Interviewer: The target is a PadR N-terminal domain-containing transcription regulator from Candidatus Campbellbacteria, possibly just one domain of it: MPIKNFLVLSILYSGQSKEVSEIYQILLLEYEIEISLSGLYVVINKMKKDKLIYSRYADGKKYVLTITQTGKEEFNETKKILEKVFSKIY

The starting binder is a nanobody, numbered sequentially rather than by an antibody scheme: QVQLVESGGGLVQPGGRLRLSCAASGFTFGSAIMQWYRQSPGTERELVAAIASRSGRTDYGDSVKGRFTISRDNAKTTVYLEMNSLKPEDTATYYCSAIYRNETYWGRGTQVTVSS

Computed backbone of the complex, before any changes:
């Protein structure tokens, strides 16, 4: 799983719907990921095609994203692998 | 409970300056991304500026780059927006916002009007 996909899934993991702009701000300012807004839309569109997330049109013309069950499962699988990696290093 | 209280809005002439403040309480301020958004009637809310919790890293809307500066004082749990070279198109309601633990919180807004 690409690291940007993993981070987007982590931000959405609670199941709450979020605007793309909120996800962008968290990636940029909390995780300090080098990404443009257009680059983030490319990531999101791929993740939608892979059914890890879905989008809907919310009140007042907002696009919001929500994690799917498949997205949660793939996040958890990747998390388990990363936990093993870190347990062998630290 | 989370509270965000904006102040410092008002009427100002084109080319003028204004400083907005947002007093925050009810959460760990030093762990939150702080932001300013604005909205004019008939438009969507847009990002003005954002500042990281600790690193000092910032992001600005394209229309305000070079004119506006976001800053924060973690000891006073306050975020600021210094607005210079104000234009009529900066007229909007300005909202303080916090992202804390992946949740977004909003203030009630303060009006900024730039007019002759």

Where does it sit?

Designer: Mainly against a target helix bearing Glu22, Gln25, Ile26, Leu28 and Leu29, with CDR3 reaching a loop at the target's Gln16 and Lys18. Every structure and outcome here reflects a computer prediction, not a laboratory measurement.

Interviewer: Take asparagine in place of the binder's Ile51, tryptophan in place of Ala52 and asparagine in place of Ser55, all in CDR2. Ala52 packs on the target's Leu29, while Ile51 grazes Leu29 and Ser55 grazes Glu32. Stronger or weaker?

Designer: Far weaker in the prediction, with no reliable placement. Tryptophan may not fit where alanine meets the helix, though any of the three could be responsible.

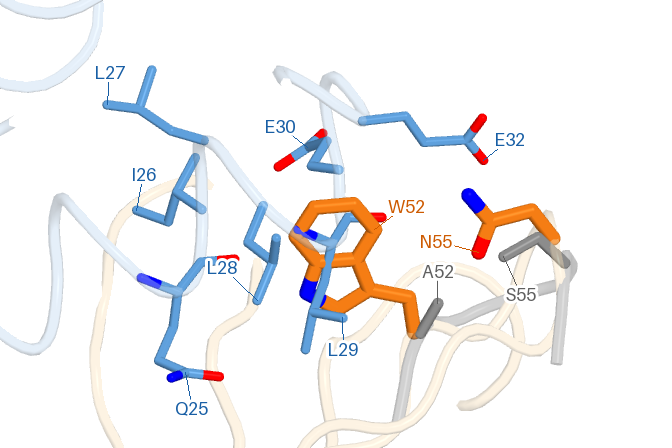
Tryptophan 52 and asparagine 55 overlaid on the earlier pose near Leu29 and Glu32, with old side chains gray, new ones orange and target residues blue. Throughout, dashed lines are the polar contacts of just the one model drawn; the text counts only contacts that most of the models share.

Interviewer: Try asparagine in place of Gln35 in CDR1, which brushes the target's Gln25, and arginine in place of Ile99 in CDR3, which packs on its Ile26. Bad news?

Designer: Yes, predicted binding suffers badly and the pose becomes uncertain. A charged group may be a poor partner for hydrophobic Ile26.

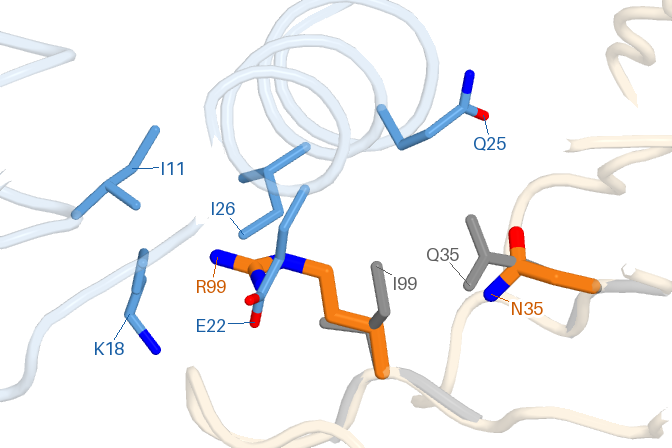
Arginine 99 and asparagine 35 overlaid on the earlier pose near Gln25 and Ile26.

Interviewer: What follows from tyrosine in place of Arg57, a CDR2 residue lying against the target's Leu29, plus valine in place of Ile99, Ile26's partner?

Designer: Binding is predicted to become much weaker, with no dependable pose. Valine may fall short of Ile26, but tyrosine could equally be the trouble.

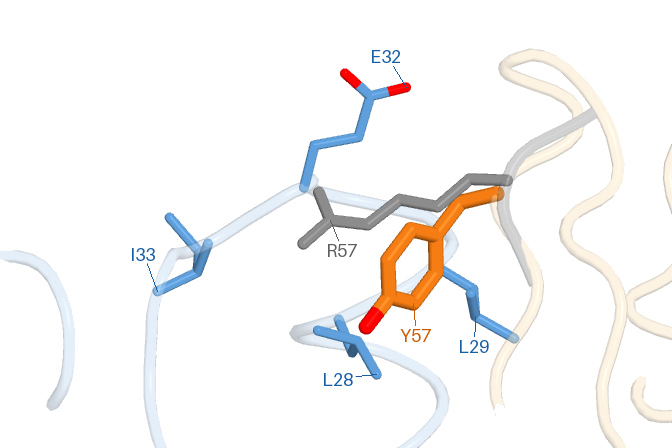
Tyrosine 57 overlaid on the earlier pose near Leu28, Leu29 and Glu32.

Interviewer: Consider tyrosine in place of Ala50, isoleucine in place of Thr58 and aspartate in place of Asn102. The first two skim the target's Leu29, Ala50 also skims Gln25, and Asn102's backbone hydrogen-bonds to Lys18. Is binding compromised?

Designer: Severely, by the prediction, and the docking is unresolved. Tyrosine could crowd the helix, or aspartate could be repelled by the target's Glu30.

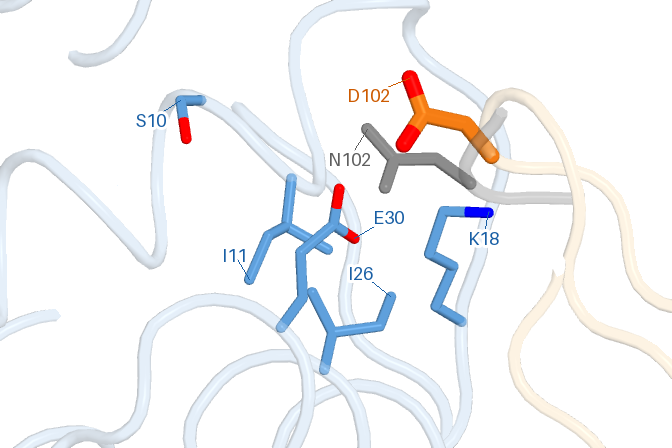
Aspartate 102 overlaid on the earlier pose near Lys18 and Glu30.

Interviewer: Now threonine in place of the binder's Ile33, glutamate in place of Asp59 and arginine in place of Asn102, Lys18's partner. Ile33 packs on the target's Ile26 and Leu29; Asp59 hydrogen-bonds to Gln25 and rests on Leu28. Stronger or weaker?

Designer: Much weaker, as modelled, with no trustworthy pose. Threonine offers less hydrophobic surface, and arginine brings positive charge near Lys18; either might matter.

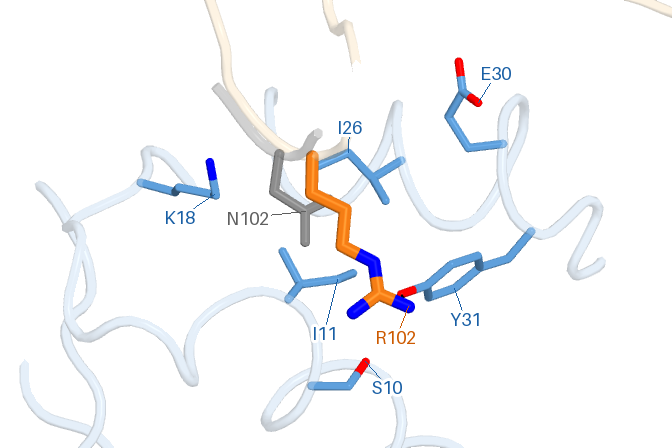
Arginine at 102, with the target's Ser10, Lys18 and Tyr31.

Interviewer: What about tryptophan in place of Ile51 and serine in place of Thr58, both at the fringe of the target's Leu29, with leucine in place of Ile99, against Ile26? Is that bad for binding?

Designer: Yes, expected binding drops steeply, and no clear pose emerges. Position 51 usually faces into a nanobody's core, so tryptophan may distort CDR2.

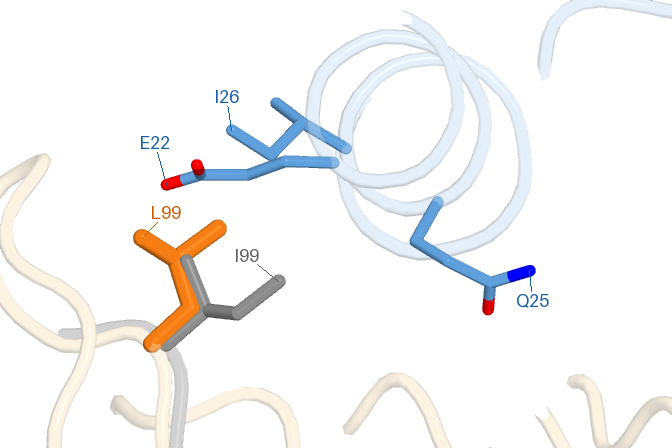
Leucine 99 overlaid on the earlier pose near Glu22, Gln25 and Ile26.

Interviewer: What comes of glutamate in place of Ile33, methionine in place of Arg57 and glycine in place of Asp59? Together the originals cover the target's Gln25, Ile26, Leu28 and Leu29.

Designer: Computed binding becomes far weaker, and the placement is doubtful. Plausibly, glutamate dislikes the hydrophobic patch beside acidic Glu30, while glycine has no side chain to offer Gln25.

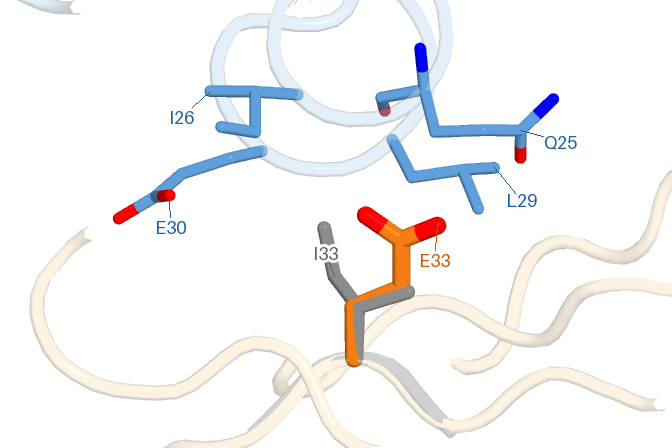
Glutamate 33 overlaid on the earlier pose near Ile26, Leu29 and Glu30.

Interviewer: Tell me if binding is compromised by proline in place of Ala52, on the target's Leu29, and glutamine in place of Ser55, just reaching Glu32.

Designer: It is, heavily, in the prediction, which settles on no pose. Proline restricts the backbone and may reshape CDR2.

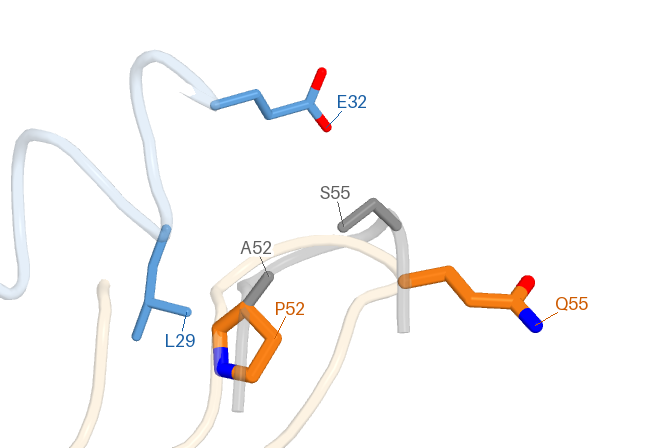
Proline 52 and glutamine 55, with the target's Leu29 and Glu32.

Interviewer: And threonine in place of Ser55, at the edge of the target's Glu32, with valine in place of Ile99, on Ile26? Stronger or weaker?

Designer: Predicted to be far weaker, again without a reliable pose. Both variants with Val99 fare badly, which casts suspicion on it without isolating it.

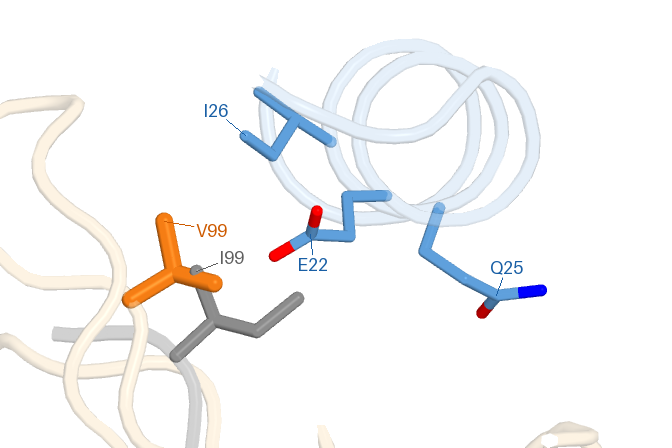
Valine at 99, with the target's Glu22, Gln25 and Ile26.

Interviewer: Is histidine in place of Ser55, by the target's Glu32, bad news alongside tyrosine in place of Thr104, a CDR3 residue hydrogen-bonded to Glu22?

Designer: Yes, modelled binding suffers, though less drastically, and the pose is uncertain. Tyrosine's hydroxyl sits much farther out than threonine's and may overshoot Glu22.

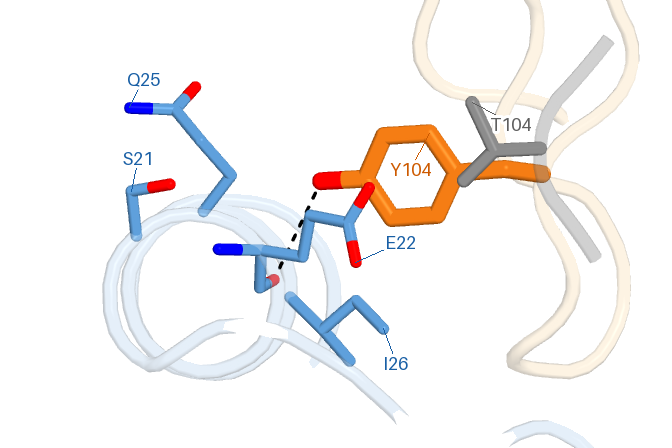
Tyrosine at 104, with the target's Ser21, Glu22 and Gln25.

Interviewer: What is the consequence of lysine in place of Arg54, which has no consistent target contact, and glycine in place of Ser55, which grazes Glu32?

Designer: Essentially none for predicted binding, so the starting design remains the incumbent. Neither new residue holds a contact, suggesting these side chains contribute little. The binder's Ile33 gains packing and Ser53 gains hydrogen bonds with the target's Glu30, without evident benefit.

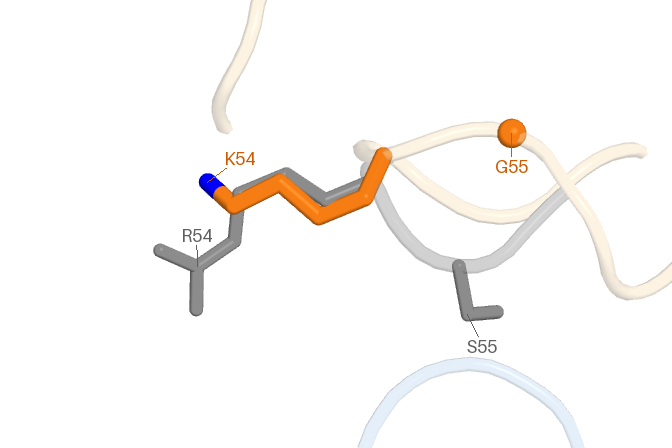
Lysine 54 and glycine 55, with the old binder overlaid on the new pose and no target residue close enough to draw.

Interviewer: Does valine in place of Ala50, which lightly touches the target's Gln25 and Leu29, compromise binding by itself?

Designer: Yes, greatly, according to the prediction, and no firm pose remains. Two extra methyl groups suffice, so I infer that space here is very tight.

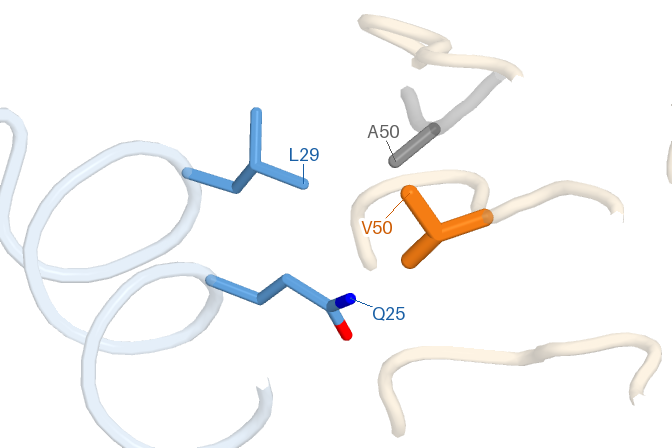
Valine at 50, with the target's Gln25 and Leu29.

Interviewer: Take threonine in place of Ala50 and leucine in place of Thr58, both skimming the target's helix, with histidine in place of Glu103, which hydrogen-bonds to Gln16. Stronger or weaker?

Designer: Much weaker, as computed, with the docking unresolved. Threonine is branched like valine, so crowding at 50 could be enough; histidine cannot be judged separately.

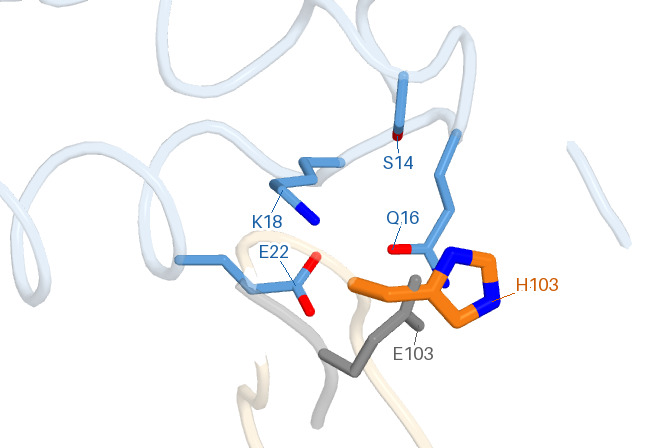
Histidine at 103, with the target's Ser14, Gln16 and Lys18.

Interviewer: Now tryptophan in place of Asp59, lysine in place of Ile99 and asparagine in place of Thr104, whose main target partners are Gln25, Ile26 and Glu22 respectively. Bad news?

Designer: Yes, predicted binding falls sharply, leaving no credible pose. Bulk beside Gln25 and charge against Ile26 are both plausible causes.

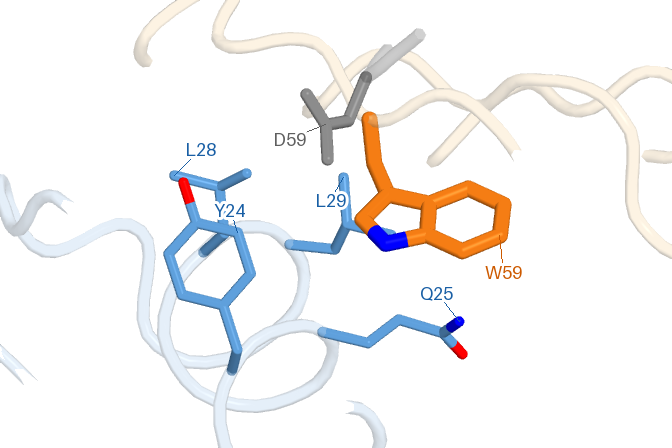
Tryptophan at 59, with the target's Tyr24, Gln25, Leu28 and Leu29.

Interviewer: What follows from leucine in place of Ile33, asparagine in place of Asp59 and histidine in place of Asn102? The originals meet the target at Ile26 and Leu29, at Gln25 and Leu28, and at Lys18, respectively.

Designer: Predicted binding becomes stronger, and this variant is the new incumbent. Leu33 extends its packing to Gln25 and Glu30, while Asn59 keeps its contacts and adds Leu29. His102 retains the backbone bond to Lys18, packs on Ser10, Ile11 and Tyr31, and hydrogen-bonds to Tyr31 and Ser10's backbone.

Elsewhere, the binder's Tyr37 bonds to Ser21, Leu47 and Ala50 pack on Gln25, and Arg57 loses its packing on Leu29. Histidine's ring seems suited to a partly polar niche, but the three replacements share the credit.

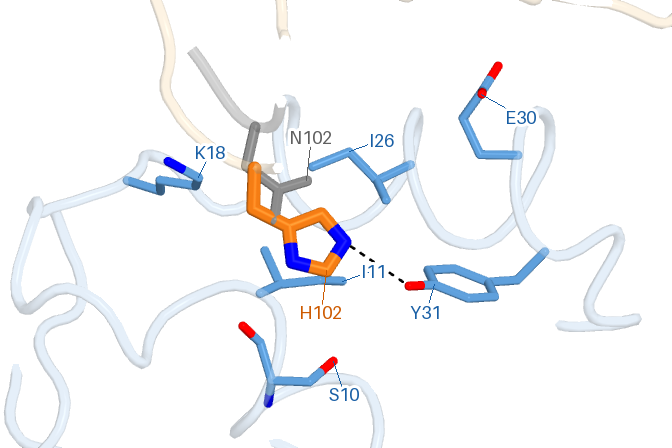
Histidine at 102, with the target's Ser10, Ile11, Lys18 and Tyr31.

Interviewer: On that incumbent, does aspartate in place of Ile51, which only brushes the target's Leu29, compromise binding?

Designer: Yes, severely, in the prediction, and the pose becomes unreliable. So slight a contact hardly explains it. Isoleucine probably supports CDR2 from within, which would also fit the asparagine and tryptophan results.

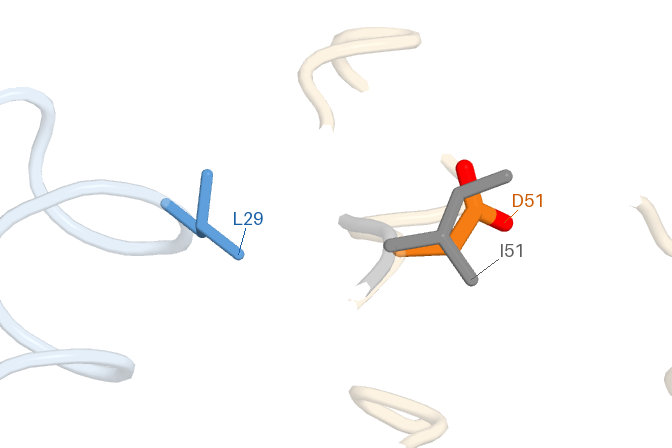
Aspartate at 51, with the target's Leu29.

Interviewer: Consider leucine in place of Glu103, which in the incumbent hydrogen-bonds to the target's Ser14 and packs on Gln16. Stronger or weaker?

Designer: Far stronger, as predicted, so Leu103 is carried forward. It keeps the Gln16 packing and loses the hydrogen bond, so contacts alone don't explain the gain. Perhaps leucine avoids the cost of stripping water from a charged group.

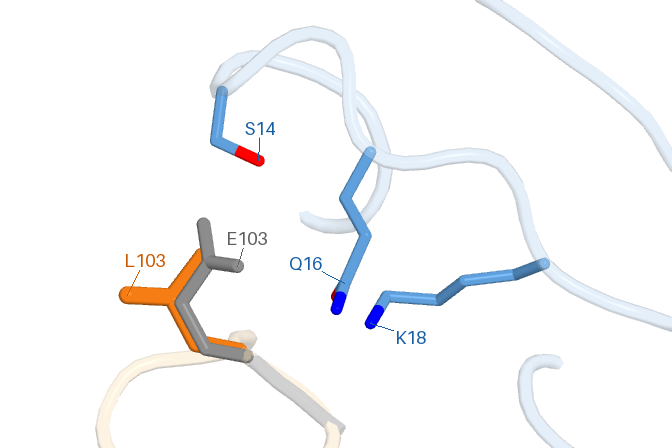
Leucine at 103, with the target's Ser14, Gln16 and Lys18.

Interviewer: Try leucine in place of Arg57, now only grazing the target's Leu28, Leu29 and Glu32, and serine in place of Thr104. That threonine hydrogen-bonds to Lys18 and Glu22, packs on Glu22, and bonds through its backbone to Gln16. Bad news?

Designer: No, good news: expected binding rises, and both join the incumbent. Leu57 packs on Glu32, and Ser104 keeps the hydrogen bonds while giving up the packing. The binder's Gln35 now packs on Gln25, and Trp106 on Glu22. A smaller hydroxyl-bearing residue may let the surfaces settle closer, though neither replacement is isolated.

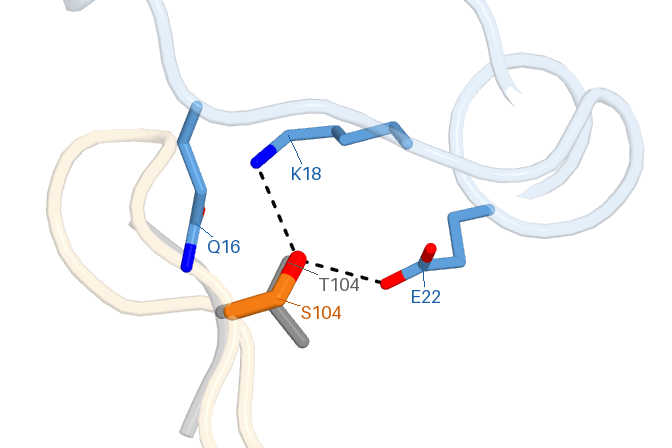
Serine at 104, with the target's Gln16, Lys18 and Glu22.

Interviewer: What comes of phenylalanine in place of Ala52, on the target's Leu29, and tyrosine in place of Asn59, which bonds to Gln25 and packs on Leu28 and Leu29?

Designer: Modelled binding becomes far weaker, with no convincing pose, so the incumbent stands. The rings probably crowd the helix, echoing the tryptophan variants at both positions.

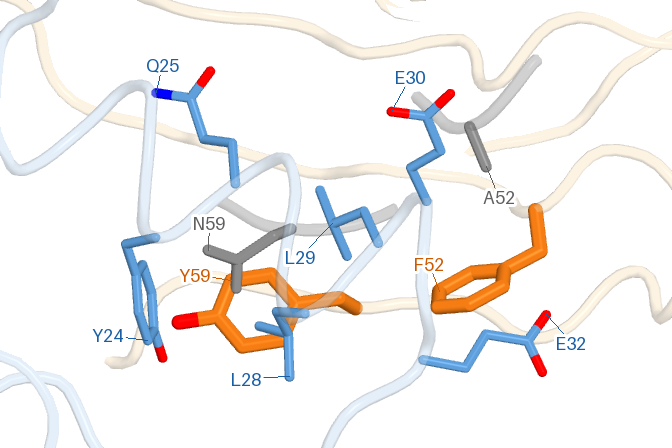
Phenylalanine 52 and tyrosine 59, with the target's Gln25, Leu28 and Leu29.

Interviewer: Which design is best overall?

Designer: The one carrying Leu33, Leu57, Asn59, His102, Leu103 and Ser104, with a confidently modelled interface and far stronger predicted binding than the start: QVQLVESGGGLVQPGGRLRLSCAASGFTFGSALMQWYRQSPGTERELVAAIASRSGLTNYGDSVKGRFTISRDNAKTTVYLEMNSLKPEDTATYYCSAIYRHLSYWGRGTQVTVSS

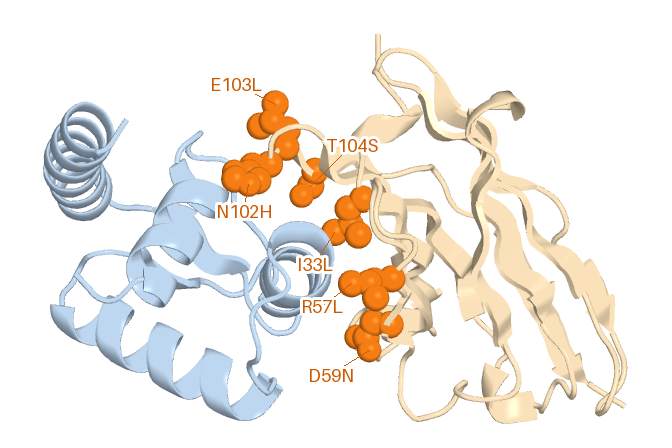
The final complex, with the target pale blue, the binder pale orange and side chains that differ from the start as orange spheres.

Interviewer: What does this target want from a binder?

Designer: The predictions favor aliphatic side chains at binder positions 33 and 99 over the target's Ile26, with 33 also covering Leu29, small alanines at 50 and 52, and a compact hydrogen-bonding residue at 59 for Gln25. In CDR3 they favor histidine at 102 between Ser10, Ile11 and Tyr31, leucine at 103 against Gln16, and a small hydroxyl at 104 for Lys18 and Glu22. Around these, the binder's Ser53 bonds to Glu30, Leu57 packs on Glu32, and framework residues Tyr37 and Arg45 supply a hydrogen bond to Ser21 and a salt bridge to Glu19.

The clearest things to avoid are enlarging Ala50 and putting aspartate at 51. Rings at 52 or 59, charge at 33 and any departure from Ile99 also look unfavorable, though that evidence comes only from combined replacements.